# Nanobody variants against a thiamine-binding protein domain-containing protein

The target is a thiamine-binding protein domain-containing protein, possibly a single domain of it.

Target sequence: MATVTAGFQVLPNGKDVDTDGVIPKIVEVVQNSGLTYHVGPMETVIEGSIDDVFNVIKSAQQVGIDEGASDVLTNIKLHYHKDGVSIKDKLTHVNEGMQGK

Starting nanobody, numbered sequentially like the target: QVQLVESGGGSVQAGGSLRLSCAASGNISSLKTMGWFRQGPGKEREGVASIYTKLDLPYYTDSVKGRFTISQDNAKNTIYLQMNSLKPEDTAMYFCAGMERYGGLIGPPENYDYWGRGTQVTVSS

Predicted structure:
Amino acid sequence: MATVTAGFQVLPNGKDVDTDGVIPKIVEVVQNSGLTYHVGPMETVIEGSIDDVFNVIKSAQQVGIDEGASDVLTNIKLHYHKDGVSIKDKLTHVNEGMQGK
Amino acid sequence: QVQLVESGGGSVQAGGSLRLSCAASGNISSLKTMGWFRQGPGKEREGVASIYTKLDLPYYTDSVKGRFTISQDNAKNTIYLQMNSLKPEDTAMYFCAGMERYGGLIGPPENYDYWGRGTQVTVSS
């Protein structure tokens, strides 16, 4: 299966949600997934099989709910190529210190 | 401190079924993720299934999808692994594991804080 790259952002909403406390918990899902990733200021990027990528994003949404959000808005950008797409390829002309794993 | 105790292992012919149990005790309210790992002879420990305890949201490794089901009974502080259509390659020591953080997918064993002693599953052809 070709490796995909996805940028995503989970935006928790709710009257009683501590948004600042929830965001690190959402990032835990990515950090603990075993996938190659990069946490950026605007979004988190992950790479893996399409099934793994979407399962991580699904889990991140549910963690927002578990931590008290009434709803979450999730923005997803997915890049697919038949030969695969990696974070490393996208950063070929960028400082290597910006890559995870 | 959390203690995990597995039970339900044994020997079975290929095509058979087994149900593993993992009873949790101690400060169990801190657990967010629990899972099952297995280690076959001469192999590294690999993830089998995980579940978010509060959300009841499971995840499975590809080789067991459709055959194994992870579940939980919160009243008994126990998770289960129902293993159907067992194959000889499922032969392994099965370990229950838990962590106080959210997992992603099953994740590597290094992420898990608490481990049981394991229960042996042997599937004969």
């Amino acid at each position: 299966m070709a490796t995909v790259t996805a940028g995503f952002q989970v935006l928790p909403n709710g009257k009683d949600v501590d948004t600042d406390g929830v965001i690190p918990k959402i990032v835990e899902v990515v950090q603990n997934s075993g996938l190659t990733y990069h946490v950026g200021p605007m979004e988190t990027v992950i790479e893996g099989s399409i099934d793994d990528v979407f399962n991580v994003i699904k889990s991140a949404q549910q963690v927002g709910i578990d931590e008290g959000a009434s709803d979450v808005l999730t923005n997803i950008k997915l890049h697919y190529h038949k030969d695969g797409v990696s974070i490393k390829d996208k950063l070929t002309h960028v400082n290597e210190g910006m890559q995870g794993k | 401190q959390v203690q995990l105790v597995e039970s339900g292992g044994g020997s079975v012919q290929a095509g058979g079924s087994l149900r593993l149990s993992c009873a949790a005790s101690g400060n169990i309210s801190s657990l967010k993720t629990m899972g099952w790992f297995r280690q076959g002879p001469g192999k590294e420990r690999e993830g089998v299934a995980s579940i978010y305890t509060k959300l009841d949201l499971p995840y499975y490794t590809d080789s067991v999808k459709g055959r194994f089901t992870i579940s939980q009974d919160n009243a008994k502080n126990t998770i289960y692994l129902q293993m159907n259509s067992l194959k000889p390659e499922d032969t392994a020591m099965y370990f229950c594991a838990g962590m106080e953080r959210y997992g992603g997918l099953i994740g590597p064993p290094e992420n898990y804080d608490y481990w049981g002693r394991g229960t042996q599953v042997t599937v004969s052809s």

Binding was never measured, and all structures and outcomes below are computed predictions.

1. Judged against the starting design, which is the current lead, the K32H variant's predicted hold on the target is looser. Binder K32, in CDR1, forms a salt bridge with target E67, whereas histidine keeps no steady contact. Its shorter, mostly neutral side chain is probably a poor partner for the glutamate. Binder L55, L57 and Y102 also lose packing around target Q62 and D66, despite gains near target N32 and S33.

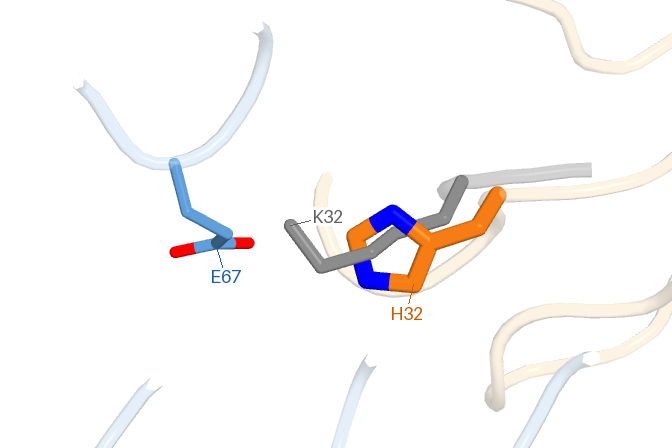
K32H beside target E67, with the old side chain in gray, the new one in orange and target residues in blue. Only one of the repeated predictions is pictured each time, with dashes for its possible hydrogen bonds; a bond that most other predictions lack is treated as absent in the text.

2. The binder with G103M is predicted to underperform the current lead by a wide margin. Binder G103, in CDR3, only grazes target V29 and N32, and with methionine the complex cannot be modelled reliably. The loop may lie too close to the target helix here to admit a side chain.

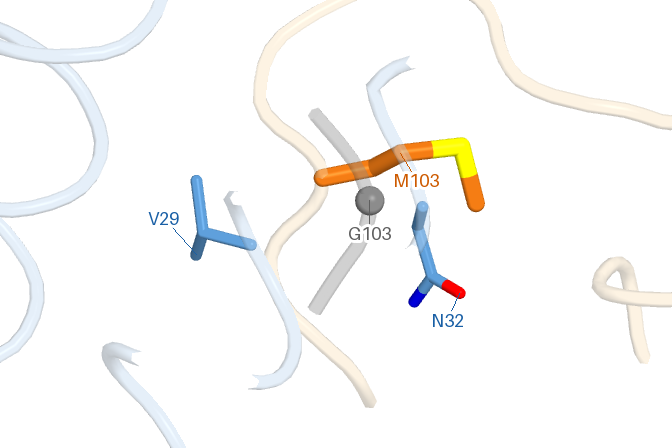
G103M with target V29 and N32.

3. Against the current lead, Y102R is predicted to leave the nanobody a much poorer binder. Its CDR3 residue Y102 rests against target K25, V63, D66 and E67, hydrogen-bonds to the two acidic residues, and bonds through its backbone to target E28 and N32. Arginine might seem suited to the acids, but it yields no dependable placement, suggesting that positive charge cannot replace the tyrosine's fit.

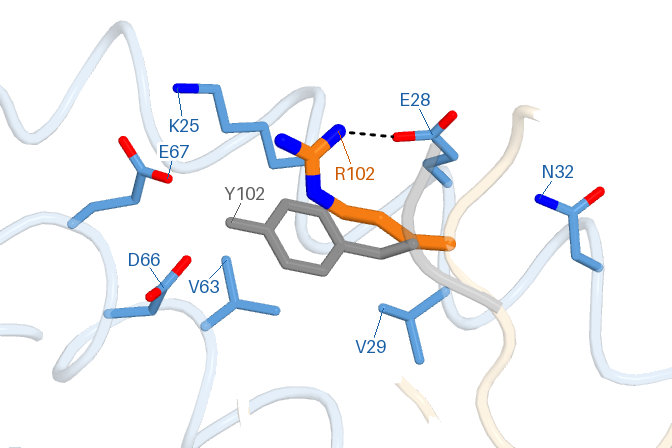
Y102R among target K25, E28, V63, D66 and E67.

4. The G104L variant's modelled hold is far looser than the current lead's. Binder G104, in CDR3, makes only glancing contact with target V29, N32 and S33, and leucine leaves the binding position uncertain. The loop may need glycine's small size or its backbone freedom.

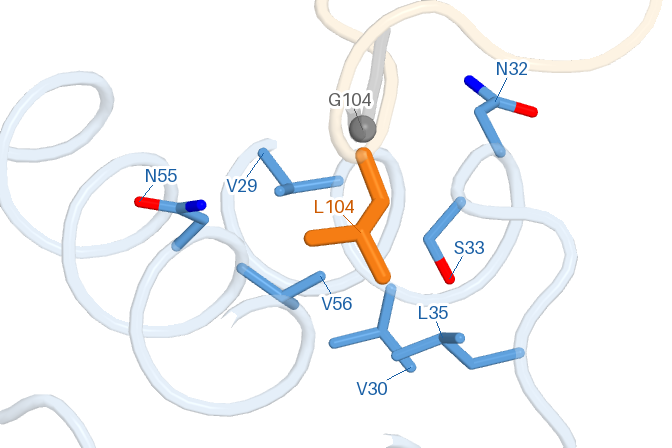
G104L, laid onto the earlier design's pose, near target V29, N32, S33 and V56.

5. The binder with Y102H is expected to fall well short of the current lead, and no trustworthy complex emerges. Histidine keeps a ring and can form hydrogen bonds, but it is shorter than tyrosine. It plausibly cannot both cover target V63 and reach target D66 and E67.

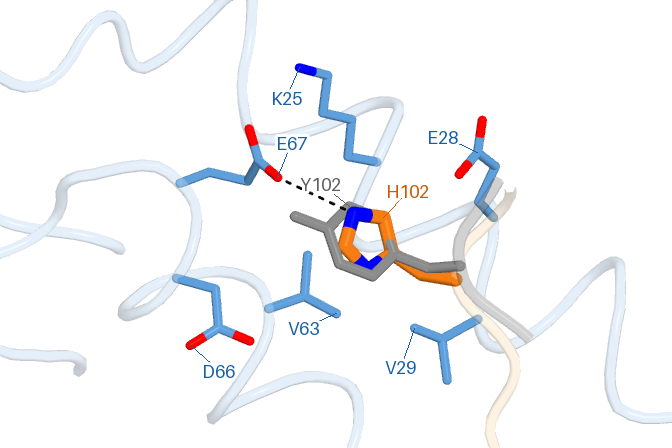
Y102H among target K25, V63, D66 and E67.

6. Y102W is predicted to make the nanobody a much poorer binder than the current lead. Tryptophan offers more aromatic surface for target K25 and V63, yet the model finds no convincing arrangement. The site appears to need tyrosine's particular shape or hydroxyl, beyond aromatic character alone.

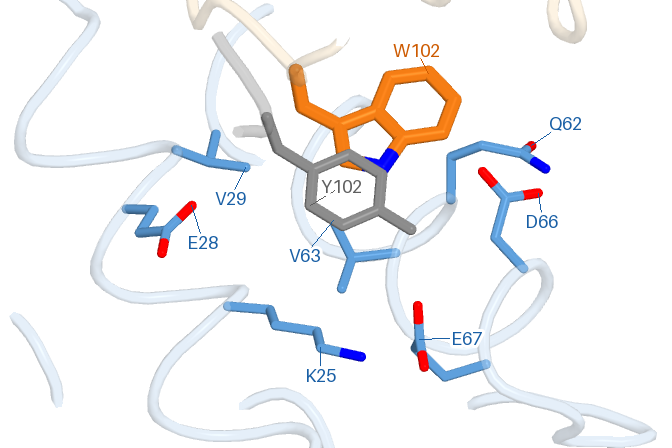
Y102W among target K25, Q62, V63, D66 and E67.

7. Judged against the current lead, the G104T variant's predicted hold is much weaker. Threonine is smaller than leucine and could hydrogen-bond to target N32 or S33, but the complex is again unresolved. A polar group does not help, consistent with a need for glycine itself.

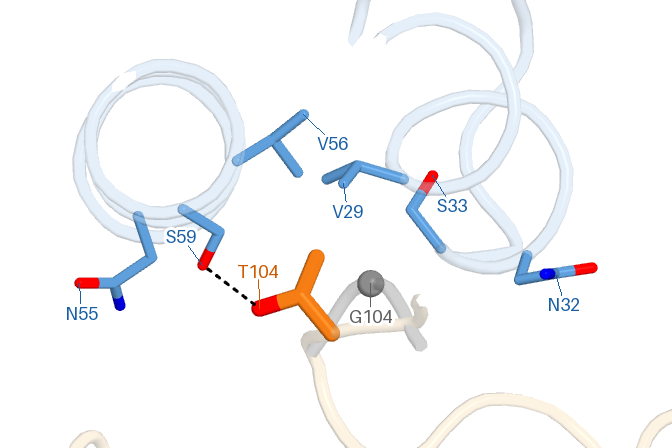
G104T near target V29, N32, S33 and V56.

8. The binder with G107P is predicted to outbind the current lead, and it becomes the new lead. Binder G107, in CDR3, skims target N32 and S33, while proline sits against N32. Its ring adds contact and may stiffen the loop in a useful shape. Binder M99 also meets target N32, and binder Y59 trades its hydrogen bond to target D52 for bonds to target S59 and the N55 backbone. The improvement comes despite loss of the salt bridge between binder K32 and target E67, and of binder Y52's contact with target V63.

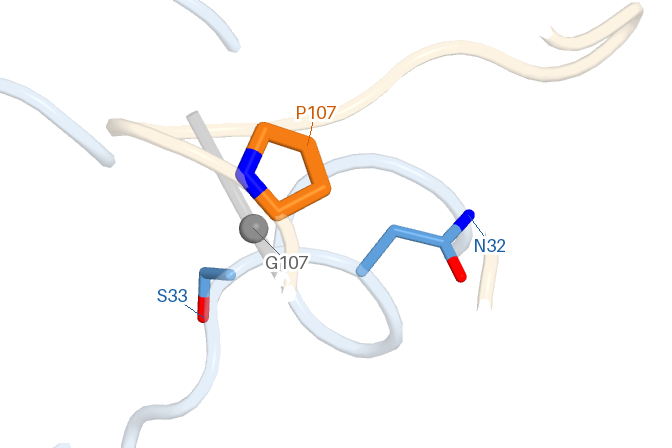
G107P with target N32 and S33.

9. Against the current lead, P107L is predicted to give a far poorer binder. Proline's contact with target N32 gives way to a complex that cannot be placed with confidence. Since both glycine and proline are accommodated, leucine may be too bulky or may disfavor the required turn.

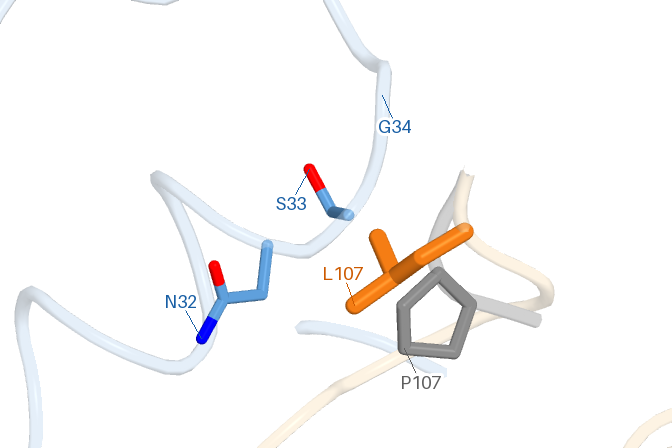
P107L near target N32, S33 and G34.

10. The R101G variant's computed hold is looser than the current lead's. Binder R101, in CDR3, lies against target E28, whereas glycine only brushes target E28 and N32. A backbone-to-backbone hydrogen bond between binder G104 and target N32 also disappears. The arginine probably supplies contact surface and helps steady the loop.

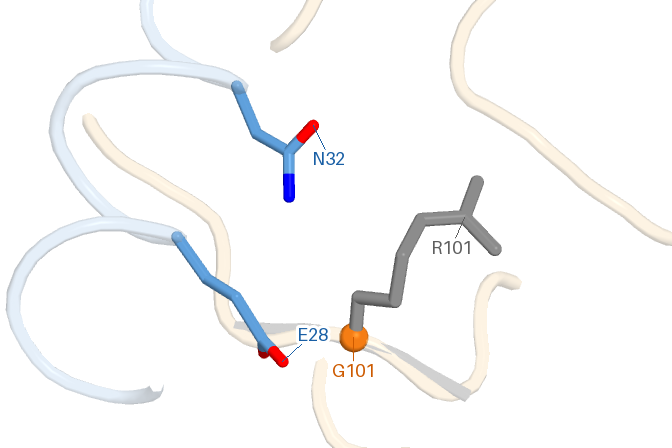
R101G with target E28 and N32.

11. The binder with Y102I is predicted to underperform the current lead severely, with no reliable bound structure. Isoleucine is nonpolar like target V63, but lacks both the flat ring and a group able to bond to target D66 and E67. Hydrophobicity alone appears insufficient.

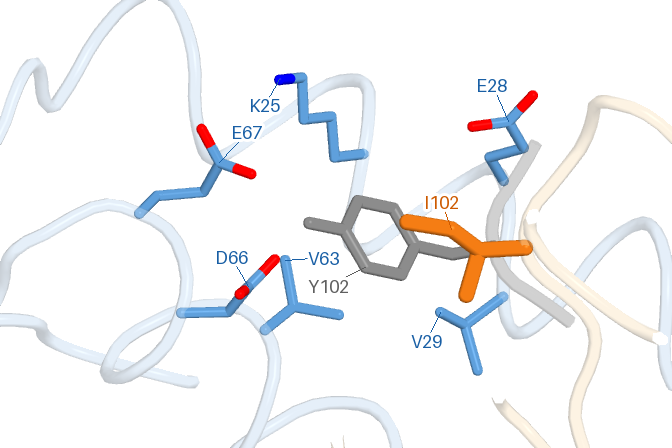
Y102I among target K25, V29, V63, D66 and E67.

12. Against the current lead, K54H is predicted to leave binding about unchanged, and it is not carried forward. Binder K54, in CDR2, leans on target D66. Histidine keeps that contact and adds a hydrogen bond to the same residue. The bond may gain little because it replaces similar bonds to water.

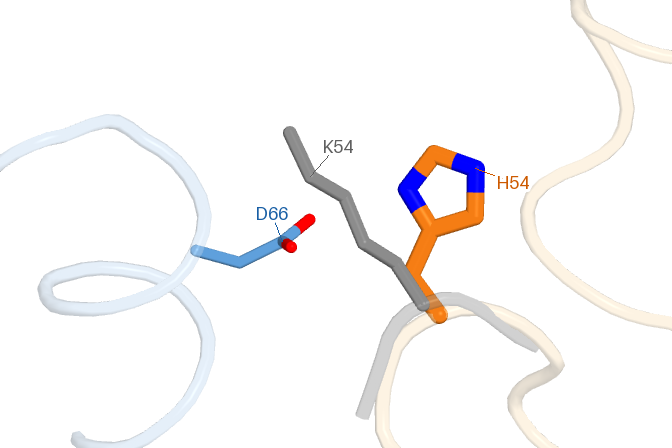
K54H beside target D66.

13. Judged against the current lead, the Y102Q variant's modelled hold is far looser. Glutamine could donate hydrogen bonds to target D66 or E67, but has no ring to lay against target K25 and V63, and its placement is uncertain. Together, the replacements suggest that tyrosine supplies shape and polarity in a combination the others lack.

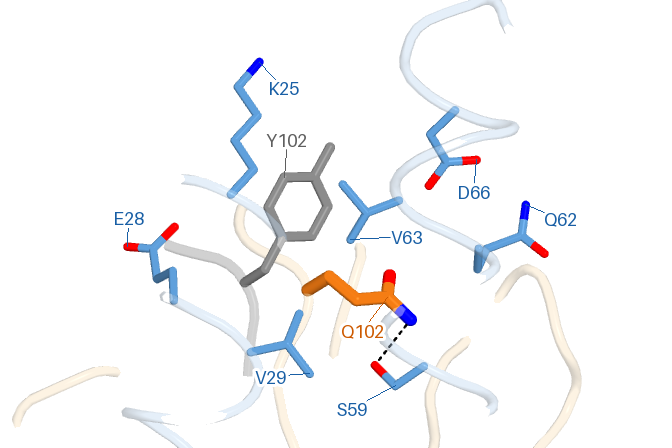
Y102Q among target K25, Q62, V63 and D66.

14. The binder with L55G is predicted to outbind the current lead, and the mutation is kept alongside G107P. Binder L55, in CDR2, contacts target Q62 and D66, while glycine only grazes D66. Binder Y59 returns to target D52 from N55 and S59, and binder Y102 loses its hydrogen bond to target D66. These contacts do not readily explain the gain. Glycine may ease the CDR2 turn or remove a nonpolar group from polar surroundings.

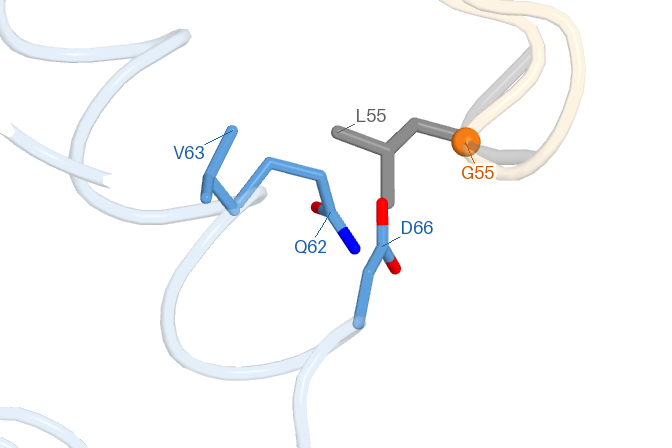
L55G near target Q62, V63 and D66.

15. Against the current lead, L105Y is predicted to produce a much poorer binder. Binder L105, in CDR3, nestles against target L35, D52 and V56. Tyrosine contacts target D52 and N55 but leaves the nonpolar L35 and V56, suggesting that it fits this patch badly. Binder P107 loses its contact with target N32, and binder G104 its backbone bond there. A salt bridge gained between binder K54 and target E67 does not compensate.

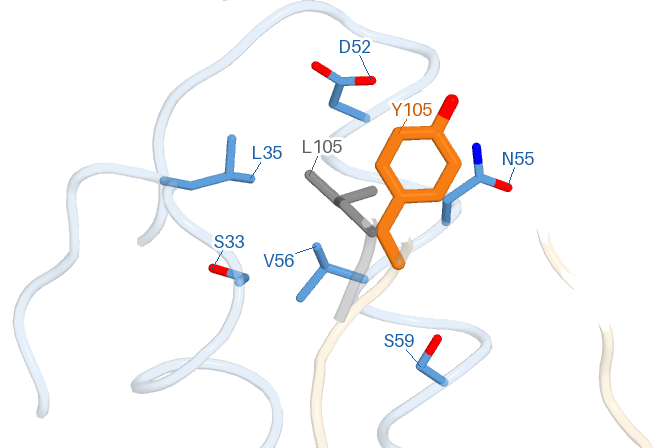
L105Y among target L35, D52, N55 and V56.

16. The L105P variant's predicted hold is looser than the current lead's. Proline touches target N55 and V56 but not L35 or D52, and binder P107 again parts from target N32. The loss is smaller than with tyrosine, perhaps because contact with V56 survives. Both variants point to leucine's reach and aliphatic shape as the better match.

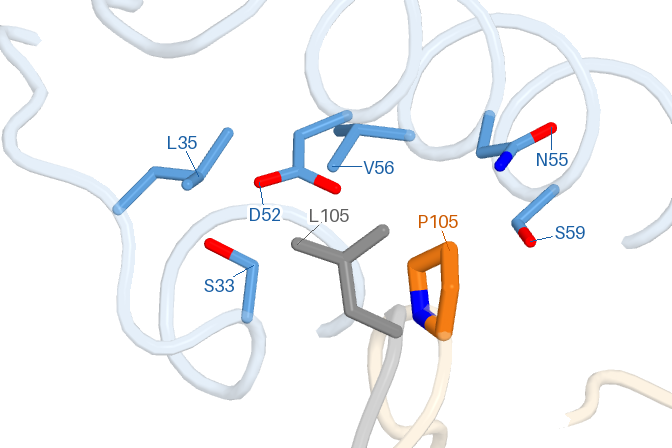
L105P among target L35, D52, N55 and V56.

17. The binder with N111W is expected to outbind the current lead, and it takes over as lead. Binder N111, in CDR3, touches and hydrogen-bonds to target N32. Tryptophan gives up the bond but keeps the contact, and its broad ring may cover the asparagine better. Binder Y102 gains contact with target D66, binder L105 reaches target S33, and the binder G104 backbone bonds to target N32. Binder M99 leaves target N32 and backbone bonds with target E28 and V29 are lost, so a resettling of CDR3 may also contribute.

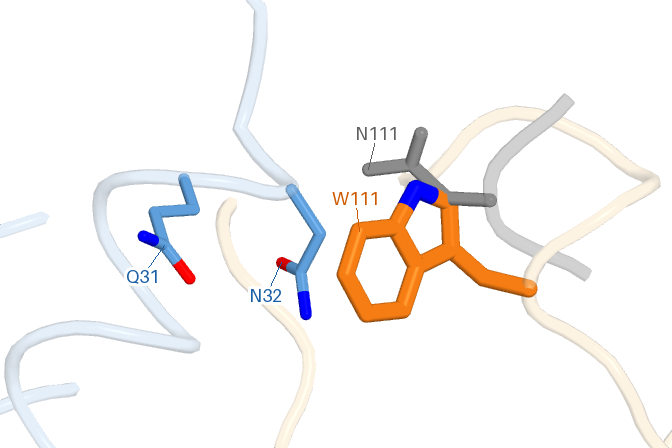
N111W with target Q31 and N32.

18. Against the current lead, G103A is predicted to leave the nanobody a far poorer binder. Binder G103 lightly touches target V29, N32 and S59, and alanine presses on N32. Binder G104 loses its backbone bond to that residue, binder Y102 loses contact with target D66, and binder Y59 shifts away from target D52. As with methionine, the likely cause is a lack of room, here even for a methyl group.

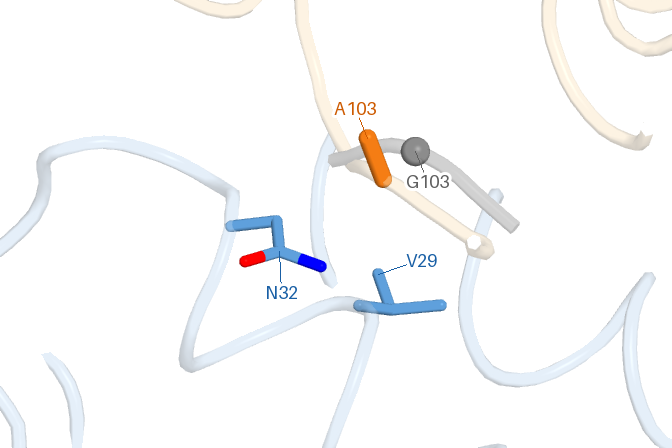
G103A with target V29 and N32.

The best design overall is L55G/G107P/N111W, which has a confidently modelled interface and is predicted to bind far better than the starting nanobody.

Final sequence: QVQLVESGGGSVQAGGSLRLSCAASGNISSLKTMGWFRQGPGKEREGVASIYTKGDLPYYTDSVKGRFTISQDNAKNTIYLQMNSLKPEDTAMYFCAGMERYGGLIPPPEWYDYWGRGTQVTVSS

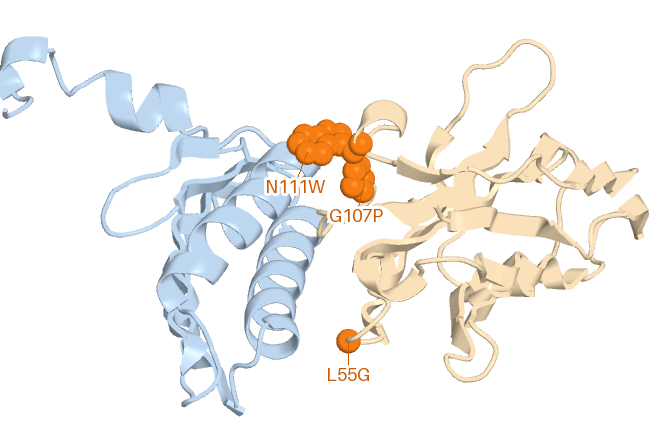
The whole final complex, with the target in pale blue, the binder in pale orange and the side chains that differ from the start as orange spheres.

On this largely helical target surface, the predictions favor an interface carried by CDR3. Binder position 102 needs tyrosine against target K25, V63, D66 and E67, as charged, polar, aliphatic and other aromatic replacements all fare badly. Glycine is preferred at binder positions 103 and 104, close to target V29 and N32, and leucine at 105, against target L35 and V56. Binder P107 and W111 both rest on target N32, and arginine is favored over glycine at binder position 101, beside target E28.

Outside CDR3, the predictions favor glycine at binder position 55, whose backbone bonds to target D66 in the final model, and accept lysine or histidine at 54. Lysine is preferred to histidine at binder position 32, although its salt bridge to target E67 comes and goes. Binder Y52, L57 and Y59 line the target helix from D52 to V63 but were not varied. The changes to avoid are replacing binder Y102, adding side chains at 103 or 104, putting leucine at 107 and giving up the nonpolar contacts of L105.